Target, the DUF4286 family protein from Bergeyella cardium: MSILSLTFHCPEAVIKNWEKYFNQQLLQSIQGFKSVHQHIFSEIYSEMINEGKNYNLLLFFSTSSDRDDFLNSELLHLKDTIETIFSGEVMTFATLLNAISSSL

Starting binder, a nanobody (VHH): QVQLVESGGGLVQAGDSLRLSCAASGRLDNILAMGWFRQAPGKERERVASIILKTSKTDYADSVKGRFTISRDNAKRTLYLQMNTLKPEDTAVYYCAAEDFLGAAYWGQGTQVTVSS

Modelled complex:
Amino acid sequence: MSILSLTFHCPEAVIKNWEKYFNQQLLQSIQGFKSVHQHIFSEIYSEMINEGKNYNLLLFFSTSSDRDDFLNSELLHLKDTIETIFSGEVMTFATLLNAISSSL
Amino acid sequence: QVQLVESGGGLVQAGDSLRLSCAASGRLDNILAMGWFRQAPGKERERVASIILKTSKTDYADSVKGRFTISRDNAKRTLYLQMNTLKPEDTAVYYCAAEDFLGAAYWGQGTQVTVSS
Repeated sequence: MSILSLTFHCPEAVIKNWEKYFNQQLLQSIQGFKSVHQHIFSEIYSEMINEGKNYNLLLFFSTSSDRDDFLNSELLHLKDTIETIFSGEVMTFATLLNAISSSL
Repeated sequence: QVQLVESGGGLVQAGDSLRLSCAASGRLDNILAMGWFRQAPGKERERVASIILKTSKTDYADSVKGRFTISRDNAKRTLYLQMNTLKPEDTAVYYCAAEDFLGAAYWGQGTQVTVSS
């Protein structure tokens, strides 16, 4: 099972609009990603950052090939959409994870 | 993995200045923020100052605002804490810390700062 972890850092000023975007647009986009079988969207706990919020989106793929295709297509479009909507204020960081063990 | 080594602690008198340094080695491209924490005996560790690496945006605890300045030298991979107008209440072990984009924290071993009255 191949996983894409996307972390979003949202400055305080954009949090409300980010939450609207997630609920009204991003969630629907995720449901349309045919190679993605599951997702988990979370707030990241931070001891260091007092202003703003960090969010994480885990996307689950059956194969590393499906994830690689996503990285070179849908992810690029998603990053462009976020850049446009938030005027570059939301930072996005991608991490690739390969499941070793899961009880899900 | 990022590794952090603090230096510059010591014994000073109230009103003095002191500059702490934190040398970072290893991978920084997955690090969102760096900062300084402190822990006095019998107290919980508290955040002193932080900086978002990509934007250089800083934040400070109210107790140090206007007296302490966090900064960094990207070329030398070094984080600084300039501590001015030191008070006995600033006495603590000071830790350099980094937080990655997944919320994981990385800590130095700490450096003692003692401010005598």

Residues are numbered sequentially along each chain, without an antibody numbering scheme. The site on the target had two parts: a strand surface bearing Thr7, His9, Met91 and Phe93, and a loop running from Ile44 to Glu51. The binder's Phe101, in CDR3, lay on the strands. Its Ala33, Phe37, Arg47, Ser50 and Glu99 gathered around the loop's Met48, and its Lys57 formed a salt bridge with the loop's Glu51.

All structures and binding outcomes here are computer predictions, not measurements. Each candidate carried substitutions in the binder and was compared with the baseline, the best design up to that point.

## Candidate 1: positions 59 and 101

With Asp59 to Ser and Phe101 to Trp engineered into the binder, the target was predicted to find it an essentially unchanged partner. Trp101 kept the backbone hydrogen bond to the target's Thr7 and the packing on Thr7 and Phe93, while its larger ring also reached His9 and Met91. In CDR2, position 59 went from grazing the target's Asn50 to grazing Glu51. The contacts did not explain why broader coverage brought no net gain, and the baseline stayed.

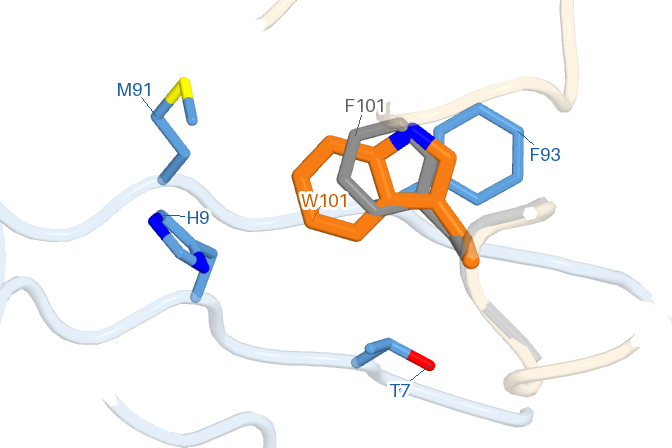
Phe101 to Trp beside the target's Thr7, His9, Met91 and Phe93, with the old side chain gray, the new one orange and target residues blue. The close-ups each come from a single predicted structure, whose polar contacts are dashed; the description keeps to bonds found in a majority of the models.

## Candidate 2: positions 98 and 101

Ala98 to Asn with Phe101 to Met was likely, in the model, to be highly detrimental to binding. No reliable bound structure emerged. Ala98 had only brushed the target's Met48, whereas Phe101 had rested on Thr7 and Phe93. A flexible methionine may have replaced the flat ring poorly, or asparagine may have disturbed CDR3. Neither was kept.

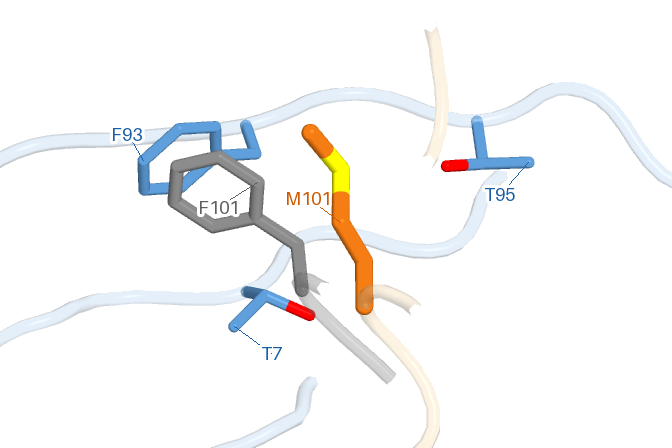
Phe101 to Met, with the target's Thr7, Phe93 and Thr95.

## Candidate 3: positions 35, 50 and 101

Gly35 to Ser, Ser50 to Asn and Phe101 to Leu left the binder a weaker one by prediction. Leu101 held the backbone hydrogen bond to the target's Thr7 but packed only against Phe93. Ser35 gained packing on the target's Met48, while the binder's Asn50 largely gave it up. Contacts shifted elsewhere too, with the binder's Ala33 leaving the loop. Reduced coverage of the strands was one plausible cause, and the set was discarded.

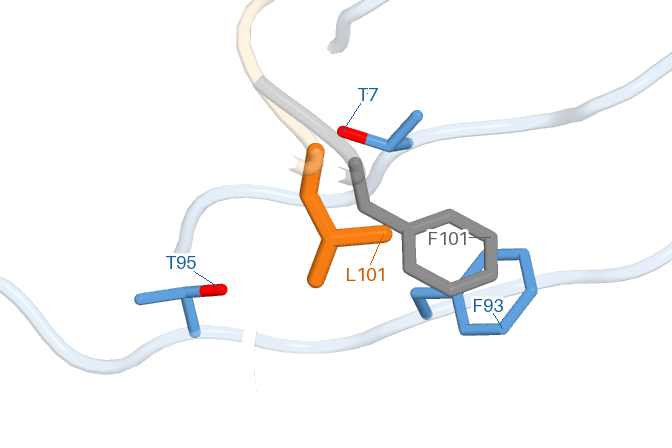
Phe101 to Leu, with the target's Thr7, Phe93 and Thr95.

## Candidate 4: positions 27 and 101

Given Arg27 to Asn and Phe101 to Trp, the binder was predicted to be a tighter partner for the target. Trp101 again spread across the target's Thr7, His9, Met91 and Phe93, a surface suited to a broad aromatic ring, although the binder's Ala33 and Ile52 lost touch with the target's Ile49. Position 27, in CDR1, made no lasting contact before or after. Since the same tryptophan had appeared in the neutral first candidate, the accompanying substitution seemed to matter, for reasons the contacts did not reveal. Both substitutions entered the baseline.

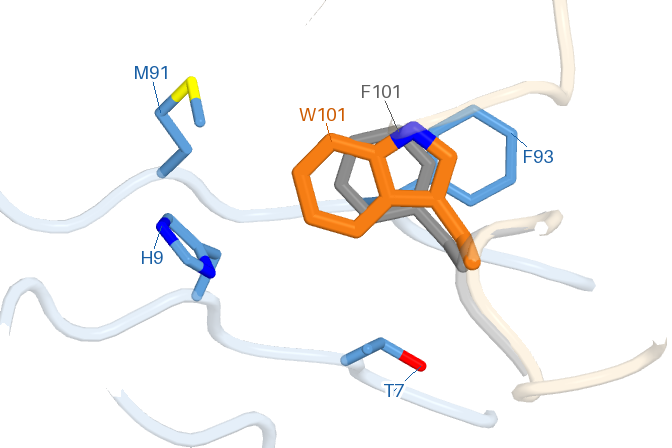
Phe101 to Trp, with the target's Thr7, His9, Met91 and Phe93.

## Candidate 5: positions 30 and 99

Asn30 to Asp with Glu99 to Gln was expected to be strongly detrimental to binding. Asp30 still lay against the target's Phe93. Gln99 kept the hydrogen bond to the target's Ser46 and the packing on Met48, but no longer packed on Ser46, and the binder's Arg47 slipped off Met48. These were small changes for so large a drop. A new charge beside a phenyl ring, or the loss of a carboxylate at the loop, may have contributed. The baseline stood.

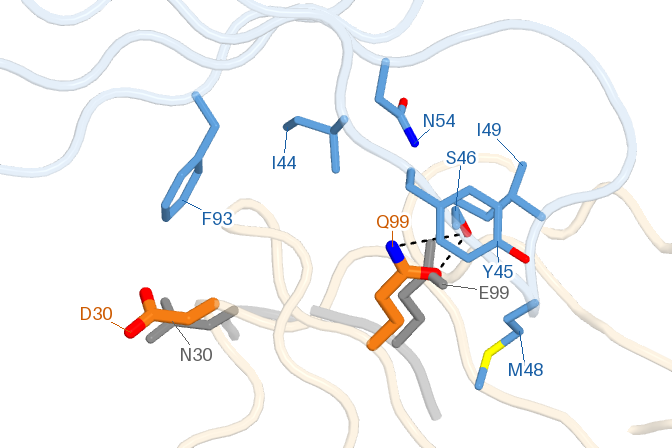
Glu99 to Gln and Asn30 to Asp, with target residues including Ser46, Met48 and Phe93.

## Candidate 6: positions 32 and 105

Leu32 to Gln and Ala105 to Met made the binder a stronger one in the model. Leu32 had simply leaned on the target's His9. Glutamine, whose amide can both donate and accept hydrogen bonds, bonded to His9 and Asn54 and packed on Ile49. In CDR3, Met105 reached the target's Glu47 and Met48, where alanine had made no steady contact. The binder's Glu99 also gained a hydrogen bond to the target's Met48 backbone. Either substitution could have driven the gain, and both were carried forward.

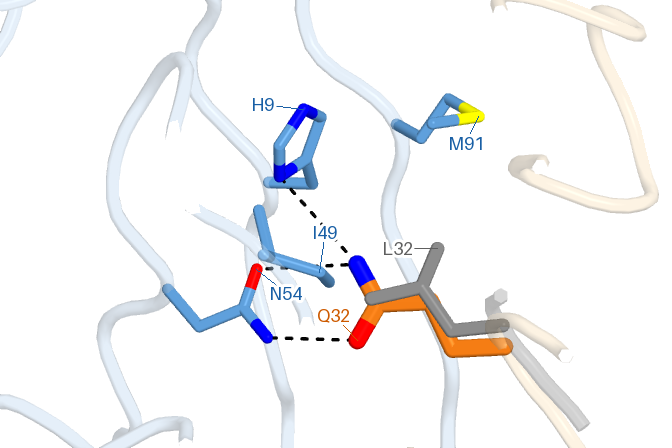
Leu32 to Gln, with the target's His9, Ile49, Asn54 and Met91.

## Candidate 7: positions 50, 57 and 59

With Ser50 to Tyr, Lys57 to Tyr and Asp59 to Ser built into CDR2, the target was predicted to find the binder a tighter partner. Ser50 had touched only the target's Met48. Tyr50 covered Met48 and Ile49, and hydrogen-bonded to the target's Asn50 side chain and the backbone of Asn50 and Glu51. Tyrosine's ring and hydroxyl suit such a loop, where greasy side chains lie beside exposed polar groups.

The salt bridge to the target's Glu51 gave way to hydrogen bonds from Tyr57 and Ser59, with Tyr57 also packing against it. The binder's framework Arg47 gained hydrogen bonds to the backbone of the target's Glu47 and Met48. All three substitutions joined the baseline, their individual shares unresolved.

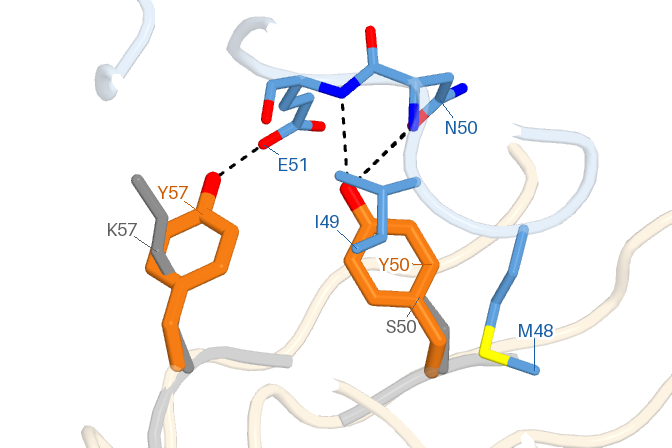
Ser50 to Tyr and Lys57 to Tyr, with the target's Met48, Ile49, Asn50 and Glu51.

## Candidate 8: positions 50 and 103

Tyr50 to Gly with Gly103 to Arg was, by prediction, severely detrimental to binding. The model could not place the binder with confidence. Glycine removed the side chain that had gripped the target's loop, while arginine added bulk and charge where Gly103 had skimmed the target's Ile44 and Tyr45. Either could have been costly, and both were dropped.

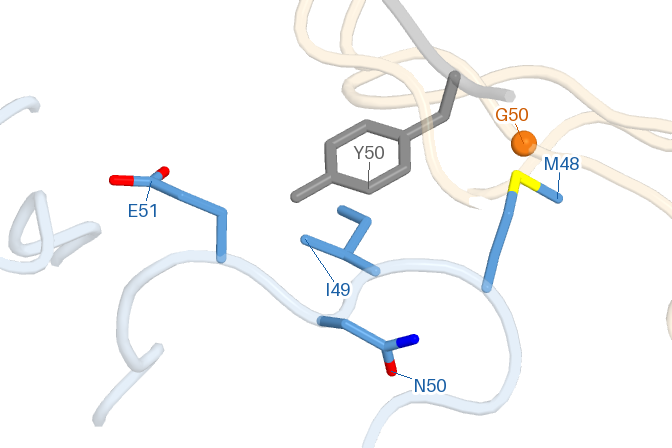
Tyr50 to Gly, with the target's Met48, Ile49, Asn50 and Glu51.

## Candidate 9: positions 50 and 55

Tyr50 to Leu and Thr55 to Met left a binder with weaker predicted binding. Leu50 still touched the target's Met48, but lost Ile49 and the hydrogen bonds to the loop. Met55 packed on the target's Met91 just as threonine had. The binder's Tyr57 and Ser59 picked up hydrogen bonds to the target's Asn50, apparently too little to compensate. The baseline was retained.

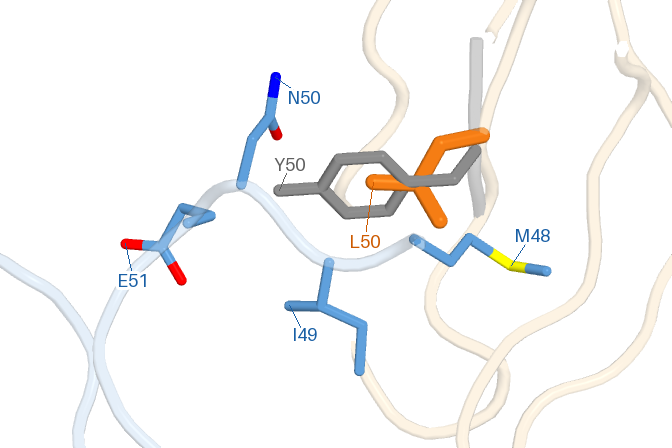
Tyr50 to Leu, with the target's Met48, Ile49, Asn50 and Glu51.

## Candidate 10: positions 35 and 50

Once Gly35 to Lys and Tyr50 to Leu were introduced, the binder was predicted to be a far looser partner, with no dependable bound arrangement. Leu50 had still allowed docking in the previous candidate, which cast suspicion on Lys35. A long, charged side chain probably fitted badly where glycine had sat beside the target's hydrophobic Met48. Neither was adopted.

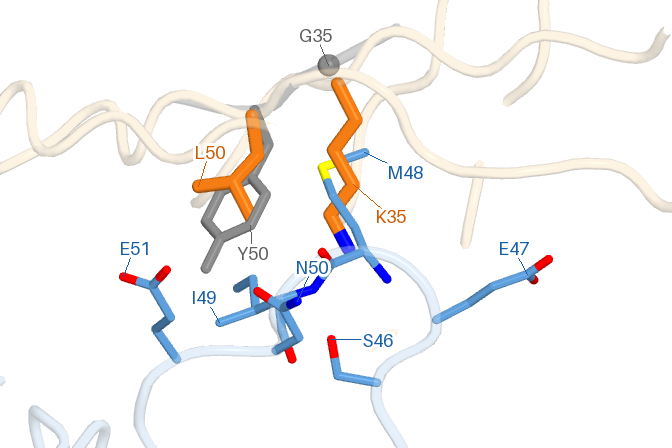
Tyr50 to Leu and Gly35 to Lys, overlaid on the baseline's pose, with the target's loop from Ser46 to Glu51.

## Candidate 11: positions 32 and 50

Gln32 to Asn with Tyr50 to Met was computed to be very detrimental to binding. Both new residues preserved packing, Asn32 on the target's Ile49 and Met50 on Met48 and Ile49. Yet the shorter Asn32 made no hydrogen bond to the target's His9 or Asn54, and Met50 made none to the loop. The binder's Tyr57 also lost its bond to the target's Glu51. Packing alone seemed insufficient here, and the baseline held.

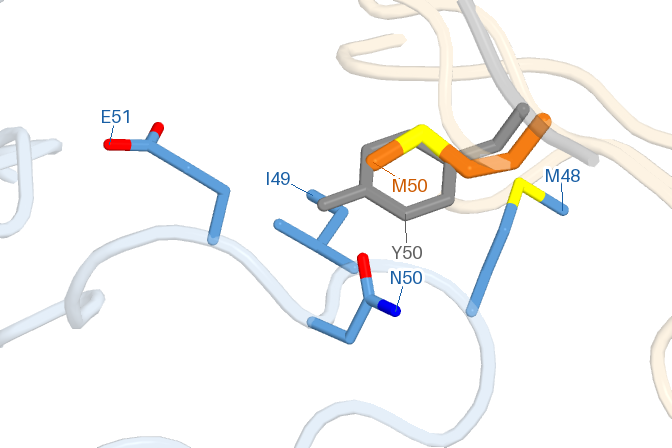
Tyr50 to Met, with the target's Met48, Ile49, Asn50 and Glu51.

## Candidate 12: positions 50 and 101

Tyr50 to Leu and Trp101 to Asn left the binder much weaker in the prediction, without a credible docked structure. The pair removed an aromatic residue from each half of the site. A small, polar asparagine presumably could not cover the target's Met91 and Phe93 as tryptophan had, compounding the loss at the loop. The pair was set aside.

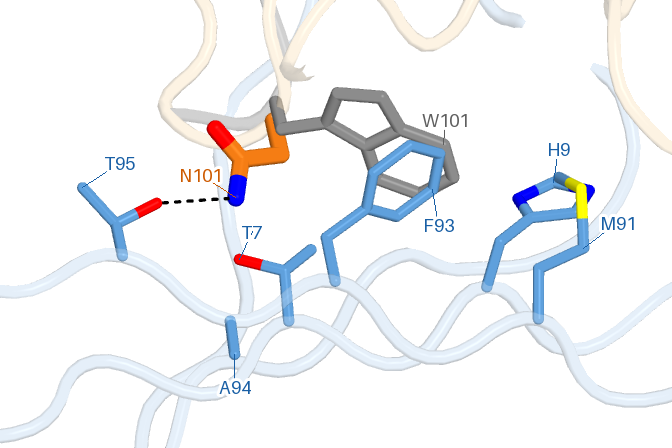
Trp101 to Asn, with target residues including Thr7, His9, Met91 and Phe93.

## Candidate 13: positions 33 and 50

With Ala33 to Trp and Tyr50 to Phe in place, the target was expected to find the binder a much looser partner. No trustworthy complex was obtained. Phenylalanine kept the ring but lacked the hydroxyl for hydrogen bonding to the loop. Tryptophan, however, may have crowded the spot where Ala33 met the target's Ile49, so this was no clean test of the hydroxyl. The baseline remained.

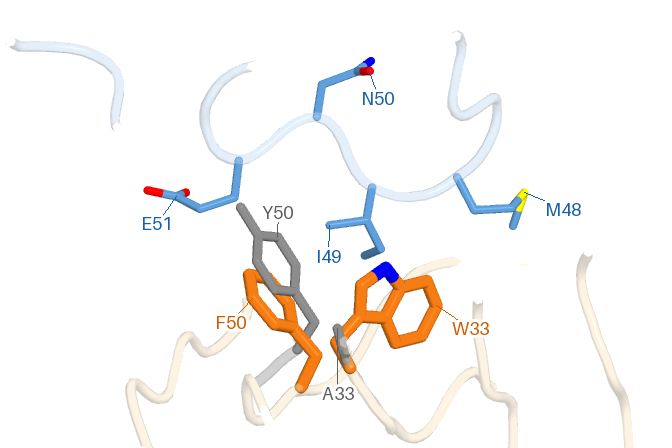
Tyr50 to Phe and Ala33 to Trp, with the target's Met48, Ile49, Asn50 and Glu51.

## Candidate 14: positions 29 and 52

Asp29 to Asn with Ile52 to Phe was likely, in the model, to be neutral for binding. Position 29 stayed at the fringe of the target's Phe93. Phe52 extended from the target's Ile49 to His9 and Met91, but the binder's Gln32 lost its hydrogen bond to His9 and its Thr55 left Met91. The ring appeared to trade contacts with its neighbors, and neither substitution was kept.

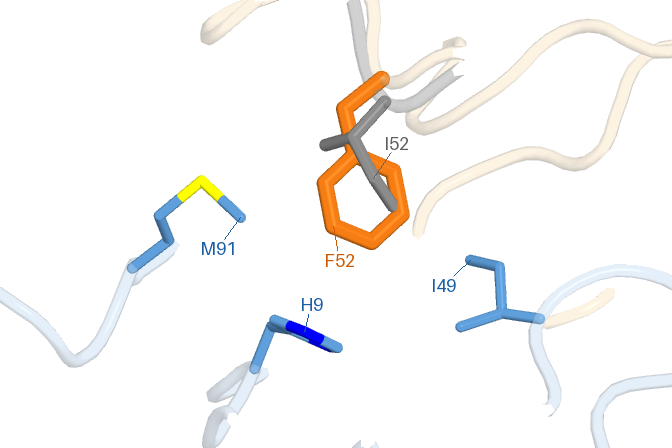
Ile52 to Phe, with the target's His9, Ile49 and Met91.

## Candidate 15: positions 102 and 103

Leu102 to Ile and Gly103 to Phe gave a binder predicted to be far weaker. Both CDR3 positions had touched the target only lightly. Ile102 now packed on the target's Thr95, and Phe103 on Thr7, Ile44, Ser46 and Asn54. Meanwhile the binder's Gln32 lost its hydrogen bonds to the target's His9 and Asn54. The added bulk may have displaced more useful interactions, and the baseline was unchanged.

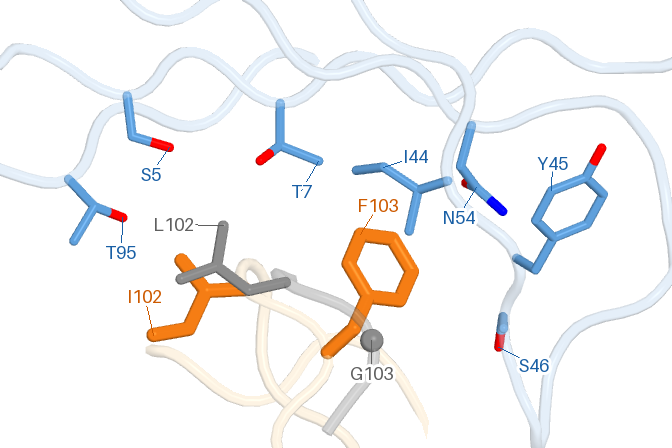
Gly103 to Phe and Leu102 to Ile, with target residues including Thr7, Ile44, Ser46, Asn54 and Thr95.

## Candidate 16: positions 35 and 101

When Gly35 to Pro and Trp101 to Gln were engineered in, the binder was predicted to be a far looser partner, and its placement was uncertain. Glutamine offered no ring for the target's strand surface, and proline may have distorted the binder's backbone near the target's Met48. Neither was carried forward.

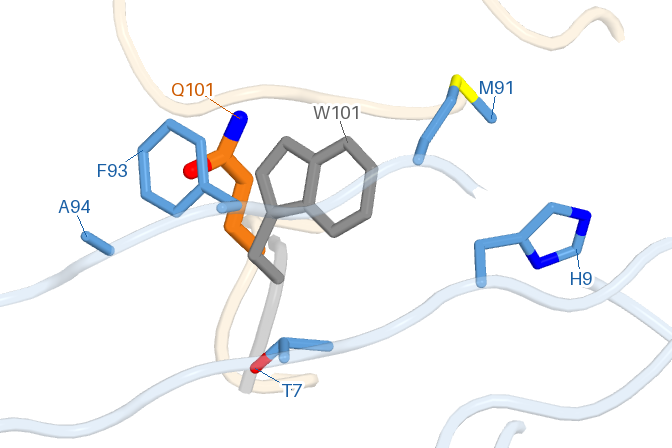
Trp101 to Gln, overlaid on the baseline's pose, with target residues including Thr7, His9, Met91 and Phe93.

## The resulting design

The best design was candidate 7: QVQLVESGGGLVQAGDSLRLSCAASGNLDNIQAMGWFRQAPGKERERVAYIILKTSYTSYADSVKGRFTISRDNAKRTLYLQMNTLKPEDTAVYYCAAEDWLGAMYWGQGTQVTVSS

It combined Arg27 to Asn, Leu32 to Gln, Ser50 to Tyr, Lys57 to Tyr, Asp59 to Ser, Phe101 to Trp and Ala105 to Met. Its predicted binding was far better than the starting binder's, and its interface was modelled with confidence.

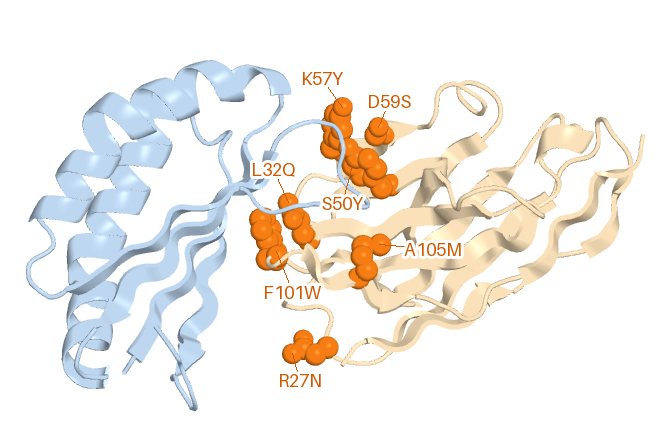
The final complex, with the target pale blue, the binder pale orange and side chains that differ from the start as orange spheres.

## What this target wants

The predictions favored a large aromatic residue on each half of the site: tryptophan at binder position 101, across the target's Thr7, His9, Met91 and Phe93, and tyrosine at 50, both packing on the loop and hydrogen-bonding to it. Around these they favored glutamine at 32, long enough to reach the target's His9 and Asn54, and hydroxyl-bearing Tyr57 and Ser59 facing its Glu51. The binder's Phe37, Arg47, Glu99 and Met105 completed the hold around the target's Glu47 and Met48.

The predictions disfavored candidates with a non-aromatic residue at binder position 101, any tested replacement of Tyr50, larger residues at 33, 35 or 103, or Asp30 paired with Gln99. Because substitutions always came in groups, these preferences are inferences. Extra packing did not reliably improve predicted binding, particularly when existing hydrogen bonds were lost along the way.